The starting design is an 85-residue minibinder that lays two helices across strands and loops of its target, a DUF2577 domain-containing protein from Bacillota. All structures and binding effects described here are computed, not measured.

Target sequence: MANLNESIKKVALAAVNEGEPATFCFGTVTSASPLKIQVQDDQKLLLTKEFLVLTKNVIDYDTEVQITWETELENGPDSHKHEIKGKKKVKILNALKQNDKVVMIKQQGGQKYLVIDKIMG

Starting design: SKRERRALLLAVMRVVKNHVKQGPGSPLAKLLIRALRNTVKLYARKGYLSPRETRAAERLVDVLEKSRDPKDYDRAFNAVVAAFQ

This is the structural model for those sequences.
């Protein structure tokens, strides 16, 4: 008997804490600079950069790659079929452009949208 | 339209599969899998998916969560493609 009210409180707290679950939503880039994304699925929401968290899949970024290849036609008898390894600094050009479609996650209970990747529709 | 929504969900499943392959069991993979499961449930509830399509999508989500073998991911995704035909 003493715990009936506690059980009711636990159910009510669980219902509040379970808010709207995170789902995928979609957007269309309406402007690249400044970045603006129009949300397509729920409402006519226009997201500016303060509401967005961008992944590497949707930005330009610098990285290093290791390129490995074998020499086959190199001159010099000592270098036949040697493995050549080189680190190259590259820029990955993934930045969003106008009219790109993206998939996002709206964080549960938050104001932020995580932009996961571009999609082709 | 239902057709457009199904096509978008299929595209999302492909994206999630590819990201999970890059880091099975990672925090990002877990987030993506949870969001995908919720989205499949939502679409089923709204009538966008048949029971056959829903079962195939839910199996893909389960495989992405429980398996660490990328070949399992591809097989489960191919089953979704077949079900969505």
């Amino acid at each position: 008997m003493a715990n009936l009210n506690e059980s009711i409180k636990k159910v009510a707290l669980a219902a509040v804490n379970e808010g709207e679950p995170a789902t995928f939503c979609f957007g269309t880039v309406t402007s690249a600079s400044p970045l603006k994304i129009q949300v397509q699925d729920d409402q006519k929401l226009l997201l500016t950069k303060e509401f967005l968290v961008l992944t590497k899949n949707v930005i330009d970024y610098d990285t290093e790659v290791q390129i490995t290849w074998e020499t086959e036609l190199e001159n010099g008898p000592d270098s036949h079929k040697h493995e050549i390894k080189g680190k190259k600094k590259v820029k990955i050009l993934n930045a969003l452009k106008q009219n790109d479609k993206v998939v996002m996650i709206k964080q549960q209970g938050g104001q932020k949208y995580l932009v996961i990747d571009k999609i082709m529709g | 339209s239902k057709r457009e929504r199904r096509a978008l969900l299929l595209a999302v499943m492909r994206v999630v599969k590819n990201h999970v392959k890059q880091g099975p069991g990672s925090p990002l993979a877990k987030l993506l899998i949870r969001a995908l499961r919720n989205t499949v449930k939502l679409y089923a509830r709204k009538g966008y998916l048949s029971p056959r399509e829903t079962r195939a999508a839910e199996r893909l989500v389960d495989v992405l969560e429980k398996s660490r073998d990328p070949k399992d991911y591809d097989r489960a995704f191919n089953a979704v493609v077949a079900a969505f035909q």

Target F24 is the hub, surrounded by binder V12 and V16 from helix 1 and L32, A35 and L36 from helix 2. This nonpolar patch extends to target F26, V103 and I105. Around it, binder R5 pairs with target D41, binder H19 hydrogen-bonds to target N57, and binder N38 and T39 bond to the target's backbone. Each trial alters the best design so far, called the reference, and every swap is in the binder.

The first trial makes two swaps in helix 2, L36I and N38F, where the leucine rests on target F24 and the asparagine bonds to the backbone of target A22. Predicted binding is weaker. The variant has no reliable pose, and although phenylalanine cannot supply that side-chain hydrogen bond, either swap could be responsible.

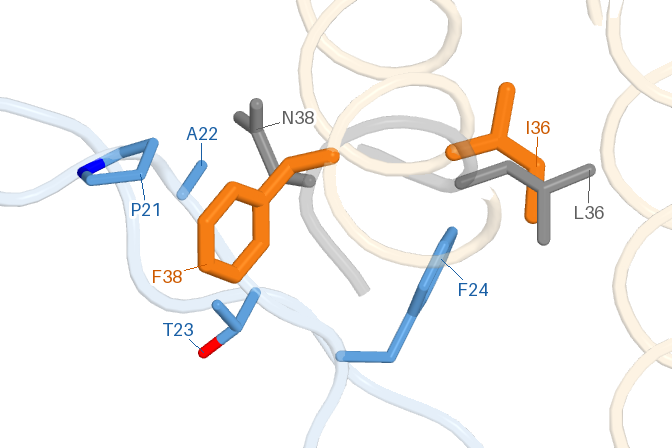
L36I and N38F near target P21, A22, T23 and F24, with old side chains gray, new ones orange and target residues blue. Throughout, dashed lines are the polar contacts of just the one model drawn; only those that persist from model to model count as bonds in the text.

H19A removes the helix 1 imidazole that bonds to target N57. Predicted affinity decreases. The binder can no longer be placed with confidence, so the missing bond is only a plausible cause.

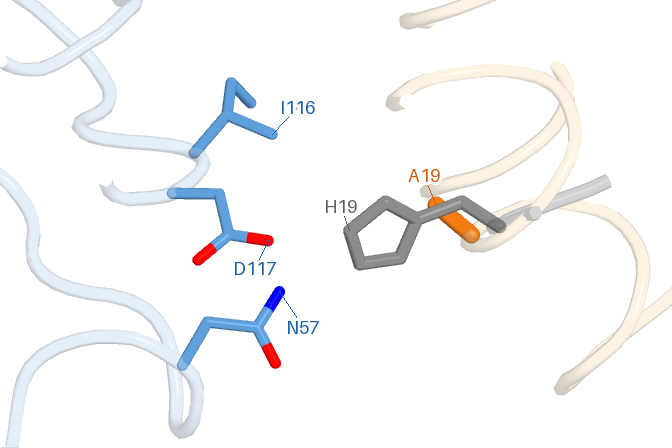
H19A beside target N57, I116 and D117.

H19S offers target N57 a hydroxyl in place of the same ring. This variant is inferior by the score, and its pose is uncertain. Serine can form hydrogen bonds but may be too short to span the gap.

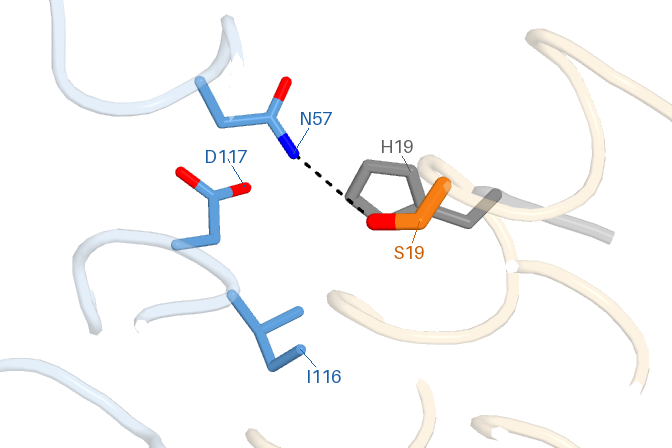
H19S with target N57, I116 and D117.

H19W exchanges the partner of target N57 for a larger aromatic side chain. Predicted binding weakens, with no dependable pose. Since both smaller and larger residues lose ground, the site probably depends on histidine's particular shape and polarity.

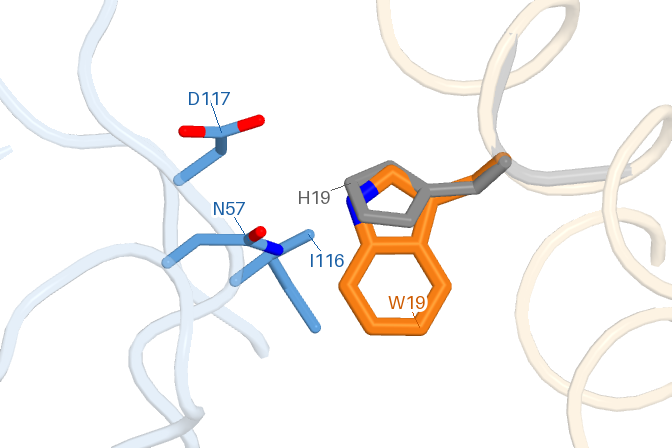
H19W, laid onto the earlier design's pose, near target N57, I116 and D117.

N38Q lengthens the amide that bonds to the backbone of target A22. Predicted affinity is essentially unchanged, and the starting design remains the reference. The glutamine lies against target P21 instead, perhaps trading the bond for packing of similar worth.

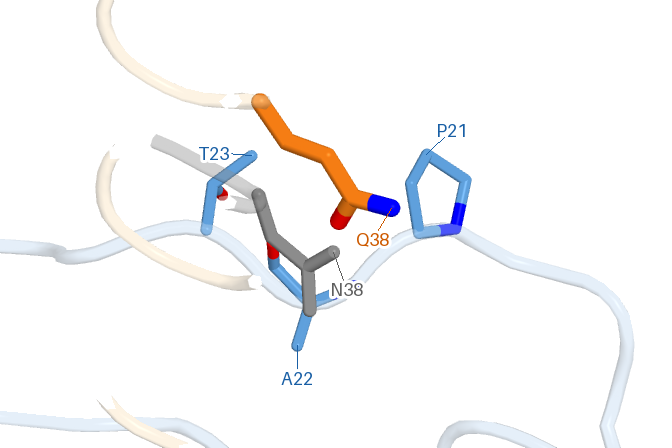
N38Q alongside target P21, A22 and T23.

The next trial combines A11S in helix 1 with A35N in helix 2. Binder A11 has no lasting contact, while A35 sits against target F24 and I105. Predicted binding is far stronger, and the double variant becomes the reference. Binder S11 hydrogen-bonds to the backbone of target M120, and N35 keeps the alanine's contacts while reaching target A22. A new polar anchor and fuller packing could both help, but their shares cannot be separated.

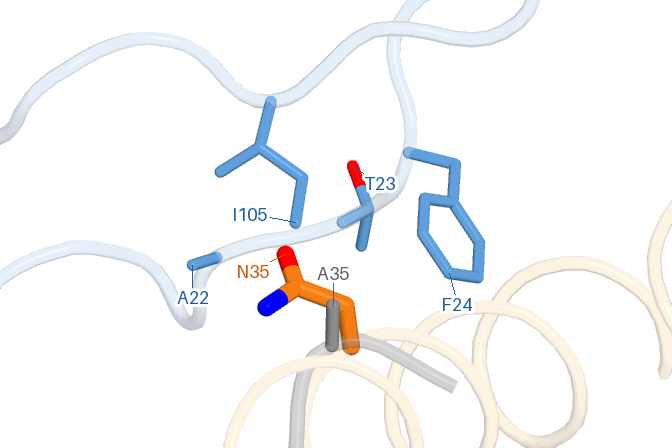
A35N among target A22, T23, F24 and I105.

S11I replaces the hydroxyl bonded to target M120 with a branched hydrocarbon. Predicted affinity decreases sharply. No trustworthy pose emerges, but isoleucine cannot make the serine's bond and may crowd the target's backbone.

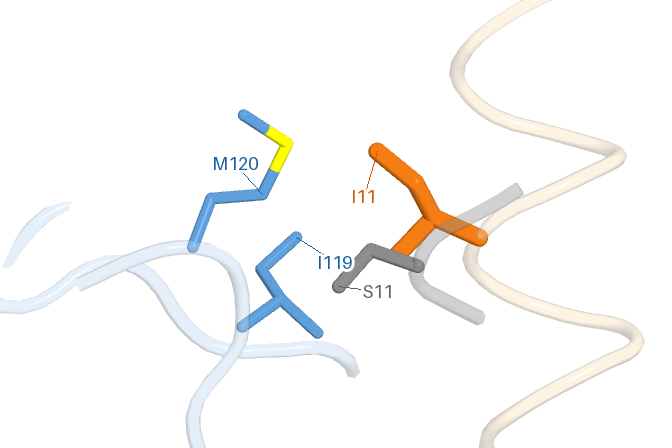
S11I next to target I119 and M120.

In the current reference, binder H19 bonds to both N57 and D117 of the target, and H19R puts a long, positive side chain there. The result is inferior by the score. Arginine keeps a bond to N57 and forms a salt bridge with D117, yet binder S11 loses its bond to target M120. Making room for an attractive charge pair may cost an anchor elsewhere on the helix.

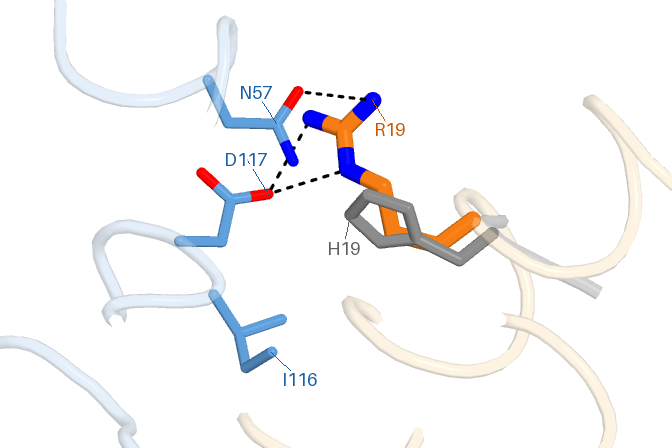
H19R facing target N57, I116 and D117.

L8E and N38Q are tried together. Binder L8, in helix 1, leans on target F26 and I119, while N38 meets target P21 and bonds to A22. Predicted binding is about level, so neither swap is kept. The glutamate only grazes target F26, Q40, K101 and I119, and the glutamine lies along target P21 to T23 without the backbone bond. Neither original side chain appears indispensable.

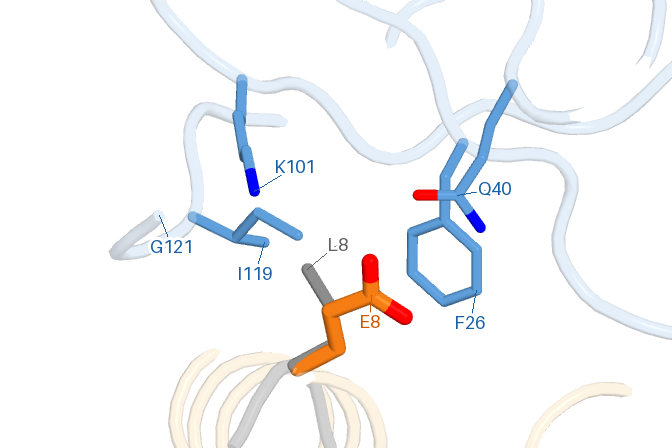
L8E with target F26, Q40, K101 and I119.

A7E adds a negative charge to helix 1 where alanine just brushes target M120. Predicted affinity holds steady, and the reference stands. The glutamate finds no stable partner, suggesting that it faces solvent.

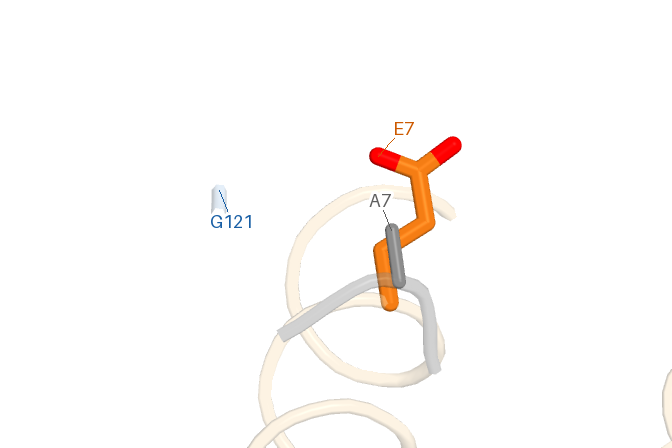
A7E near target G121.

Another trial pairs H19Q with L36H, changing the residue bonded to target N57 and D117 and a leucine on target F24. Predicted binding is much weaker. The new histidine still meets F24, but the glutamine only skims target N57 and I116. Three other links vanish: binder R5 to target D41, V12 to target V103, and T39 to target F24. Either the lost bonds at position 19 or added polarity in the nonpolar patch could loosen the interface.

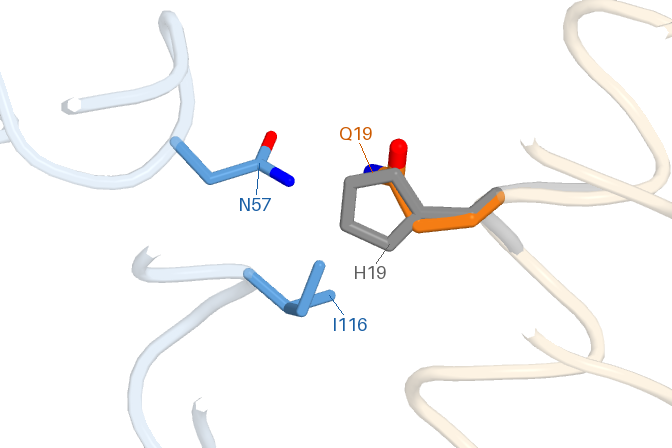
H19Q near target N57 and I116, with the old binder laid onto the new pose.

H19T and L36M put a short alcohol and a flexible nonpolar chain at those same two contact points. The variant is far inferior by the score. The pose shifts, leaving threonine in faint contact with target N57 and I116, and methionine scarcely on target F24. Binder R5, L8 and S11 let go of target D41, I119 and M120, respectively. The single swaps make the loss of H19 a likely contributor, though methionine may add to the cost.

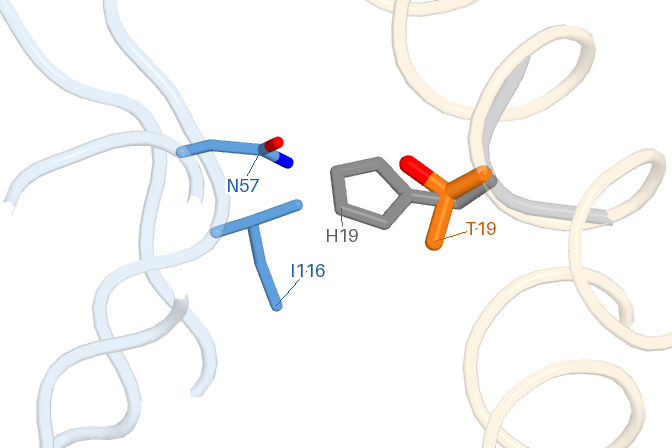
H19T near target N57 and I116, with the old binder laid onto the new pose.

A7M places a long nonpolar chain where alanine lightly meets target M120. Predicted binding hardly changes, and the swap is not kept. Methionine makes no persistent contact, and binder L8 slips off target I119 at no evident cost. Position 7 seems peripheral, whether charged or nonpolar.

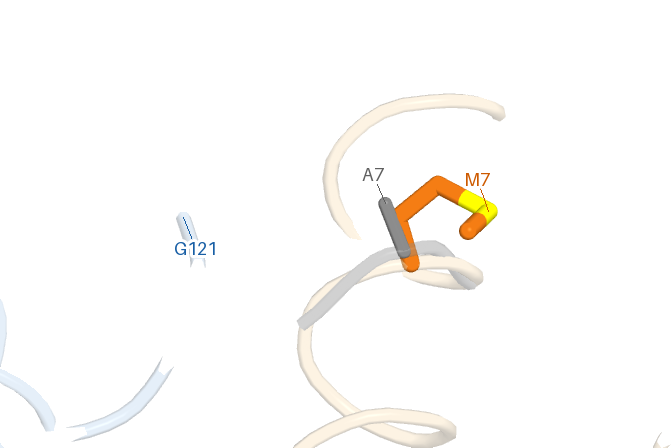
A7M near target G121.

S11W sets an indole in place of the hydroxyl that bonds to the backbone of target M120. Predicted affinity decreases steeply, and the binder's placement is unresolved. Together with isoleucine, this suggests that the site has room only for a small residue.

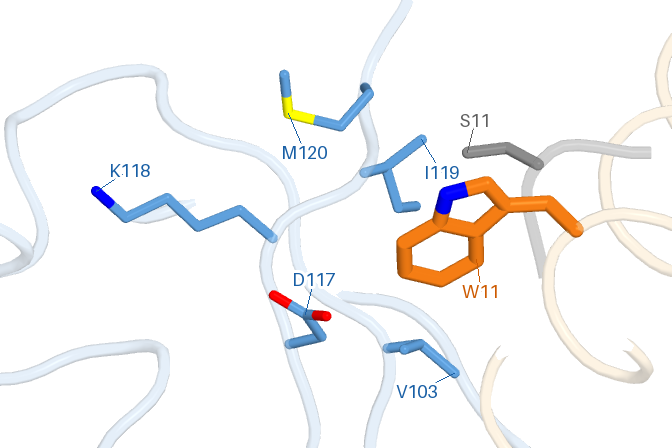
S11W among target V103, D117, K118, I119 and M120.

L8Q substitutes a neutral amide for the leucine resting on target F26 and I119. Predicted affinity increases greatly, making this the new reference. Glutamine stays against F26 and adds a hydrogen bond to target Q40. Meanwhile binder V12 picks up target I119, and binder N35 leaves target A22. Glutamine probably suits this border by packing with its stem and bonding with its tip. The similarly shaped glutamate, tried only alongside N38Q, cannot donate a hydrogen bond when charged and is costlier to withdraw from water.

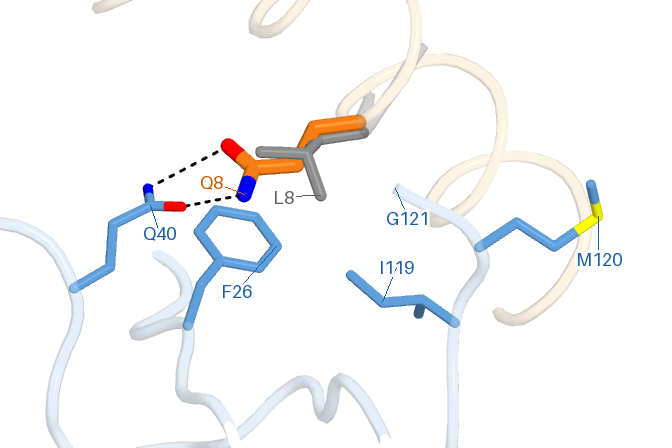
L8Q with target F26, Q40, I119 and M120.

N35L and T39I make helix 2 more hydrophobic, where the asparagine contacts target F24 and I105 and the threonine bonds to the F24 backbone. Predicted binding is far weaker. Leucine covers target A22, T23, F24 and I105, and isoleucine meets target F24 and F26, but the bond is gone. Binder V12, L36 and L42 also part from target I119, F24 and T23, respectively. Added bulk may prop the neighbors away, though neither swap can be blamed alone.

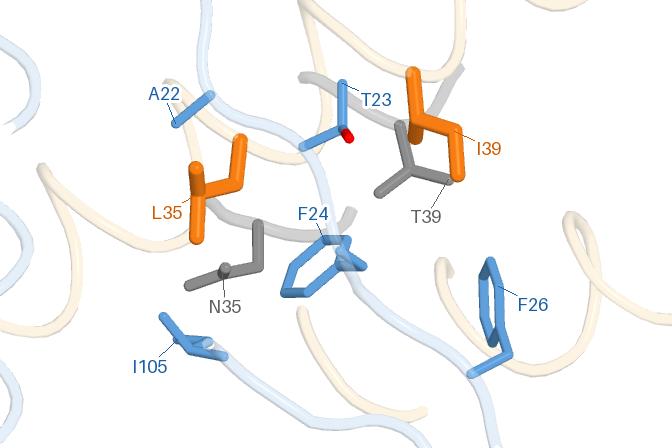
N35L and T39I against target A22, T23, F24, F26 and I105.

R5W replaces the helix 1 arginine that forms a salt bridge with target D41. The variant is inferior by the score. Tryptophan makes no sustained contact, and binder L42 loses touch with target T23. The missing charge pair is the simplest explanation.

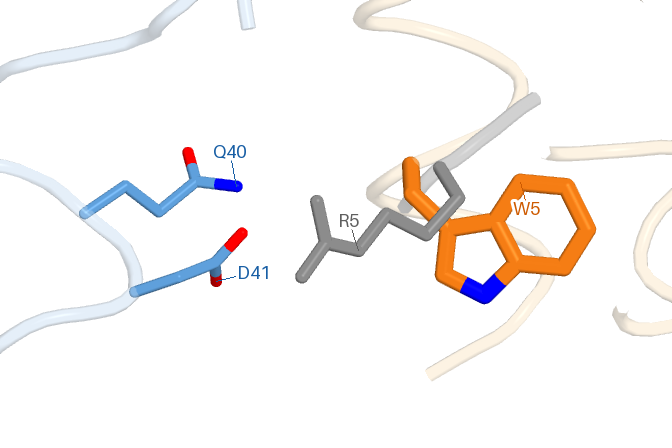
R5W beside target Q40 and D41.

The best design overall carries L8Q, A11S and A35N. Its interface is confidently modelled, and its predicted binding is far stronger than that of the starting design.

Final design: SKRERRAQLLSVMRVVKNHVKQGPGSPLAKLLIRNLRNTVKLYARKGYLSPRETRAAERLVDVLEKSRDPKDYDRAFNAVVAAFQ

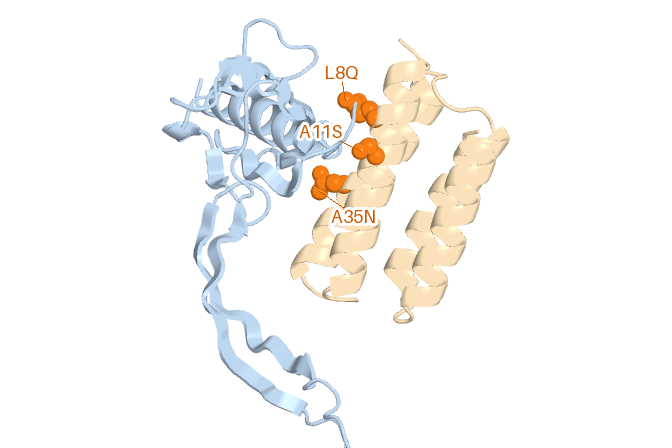
The whole final complex, with the target pale blue, the binder pale orange and the side chains changed by L8Q, A11S and A35N as orange spheres.

For this target, the predictions favor a nonpolar center edged with closely fitted polar groups. Aliphatic side chains at binder positions 12, 16, 31, 32 and 36, joined by N35, cover target F24 and the neighboring strands. Along helix 1, they favor arginine at 5 for target D41, glutamine at 8 for target F26 and Q40, a small serine at 11 for the backbone of target M120, and histidine at 19 near target N57 and D117. On helix 2, T39 and N38 bond to the target's backbone, though position 38 also accepts glutamine.

Binder position 7 appears free to vary. The changes to avoid, by these predictions, are bulk at 11, replacement of H19, loss of the charge at 5, and the joint exchange of N35 and T39 for hydrophobic residues. New contacts at one position seem worthwhile only when the anchors elsewhere survive.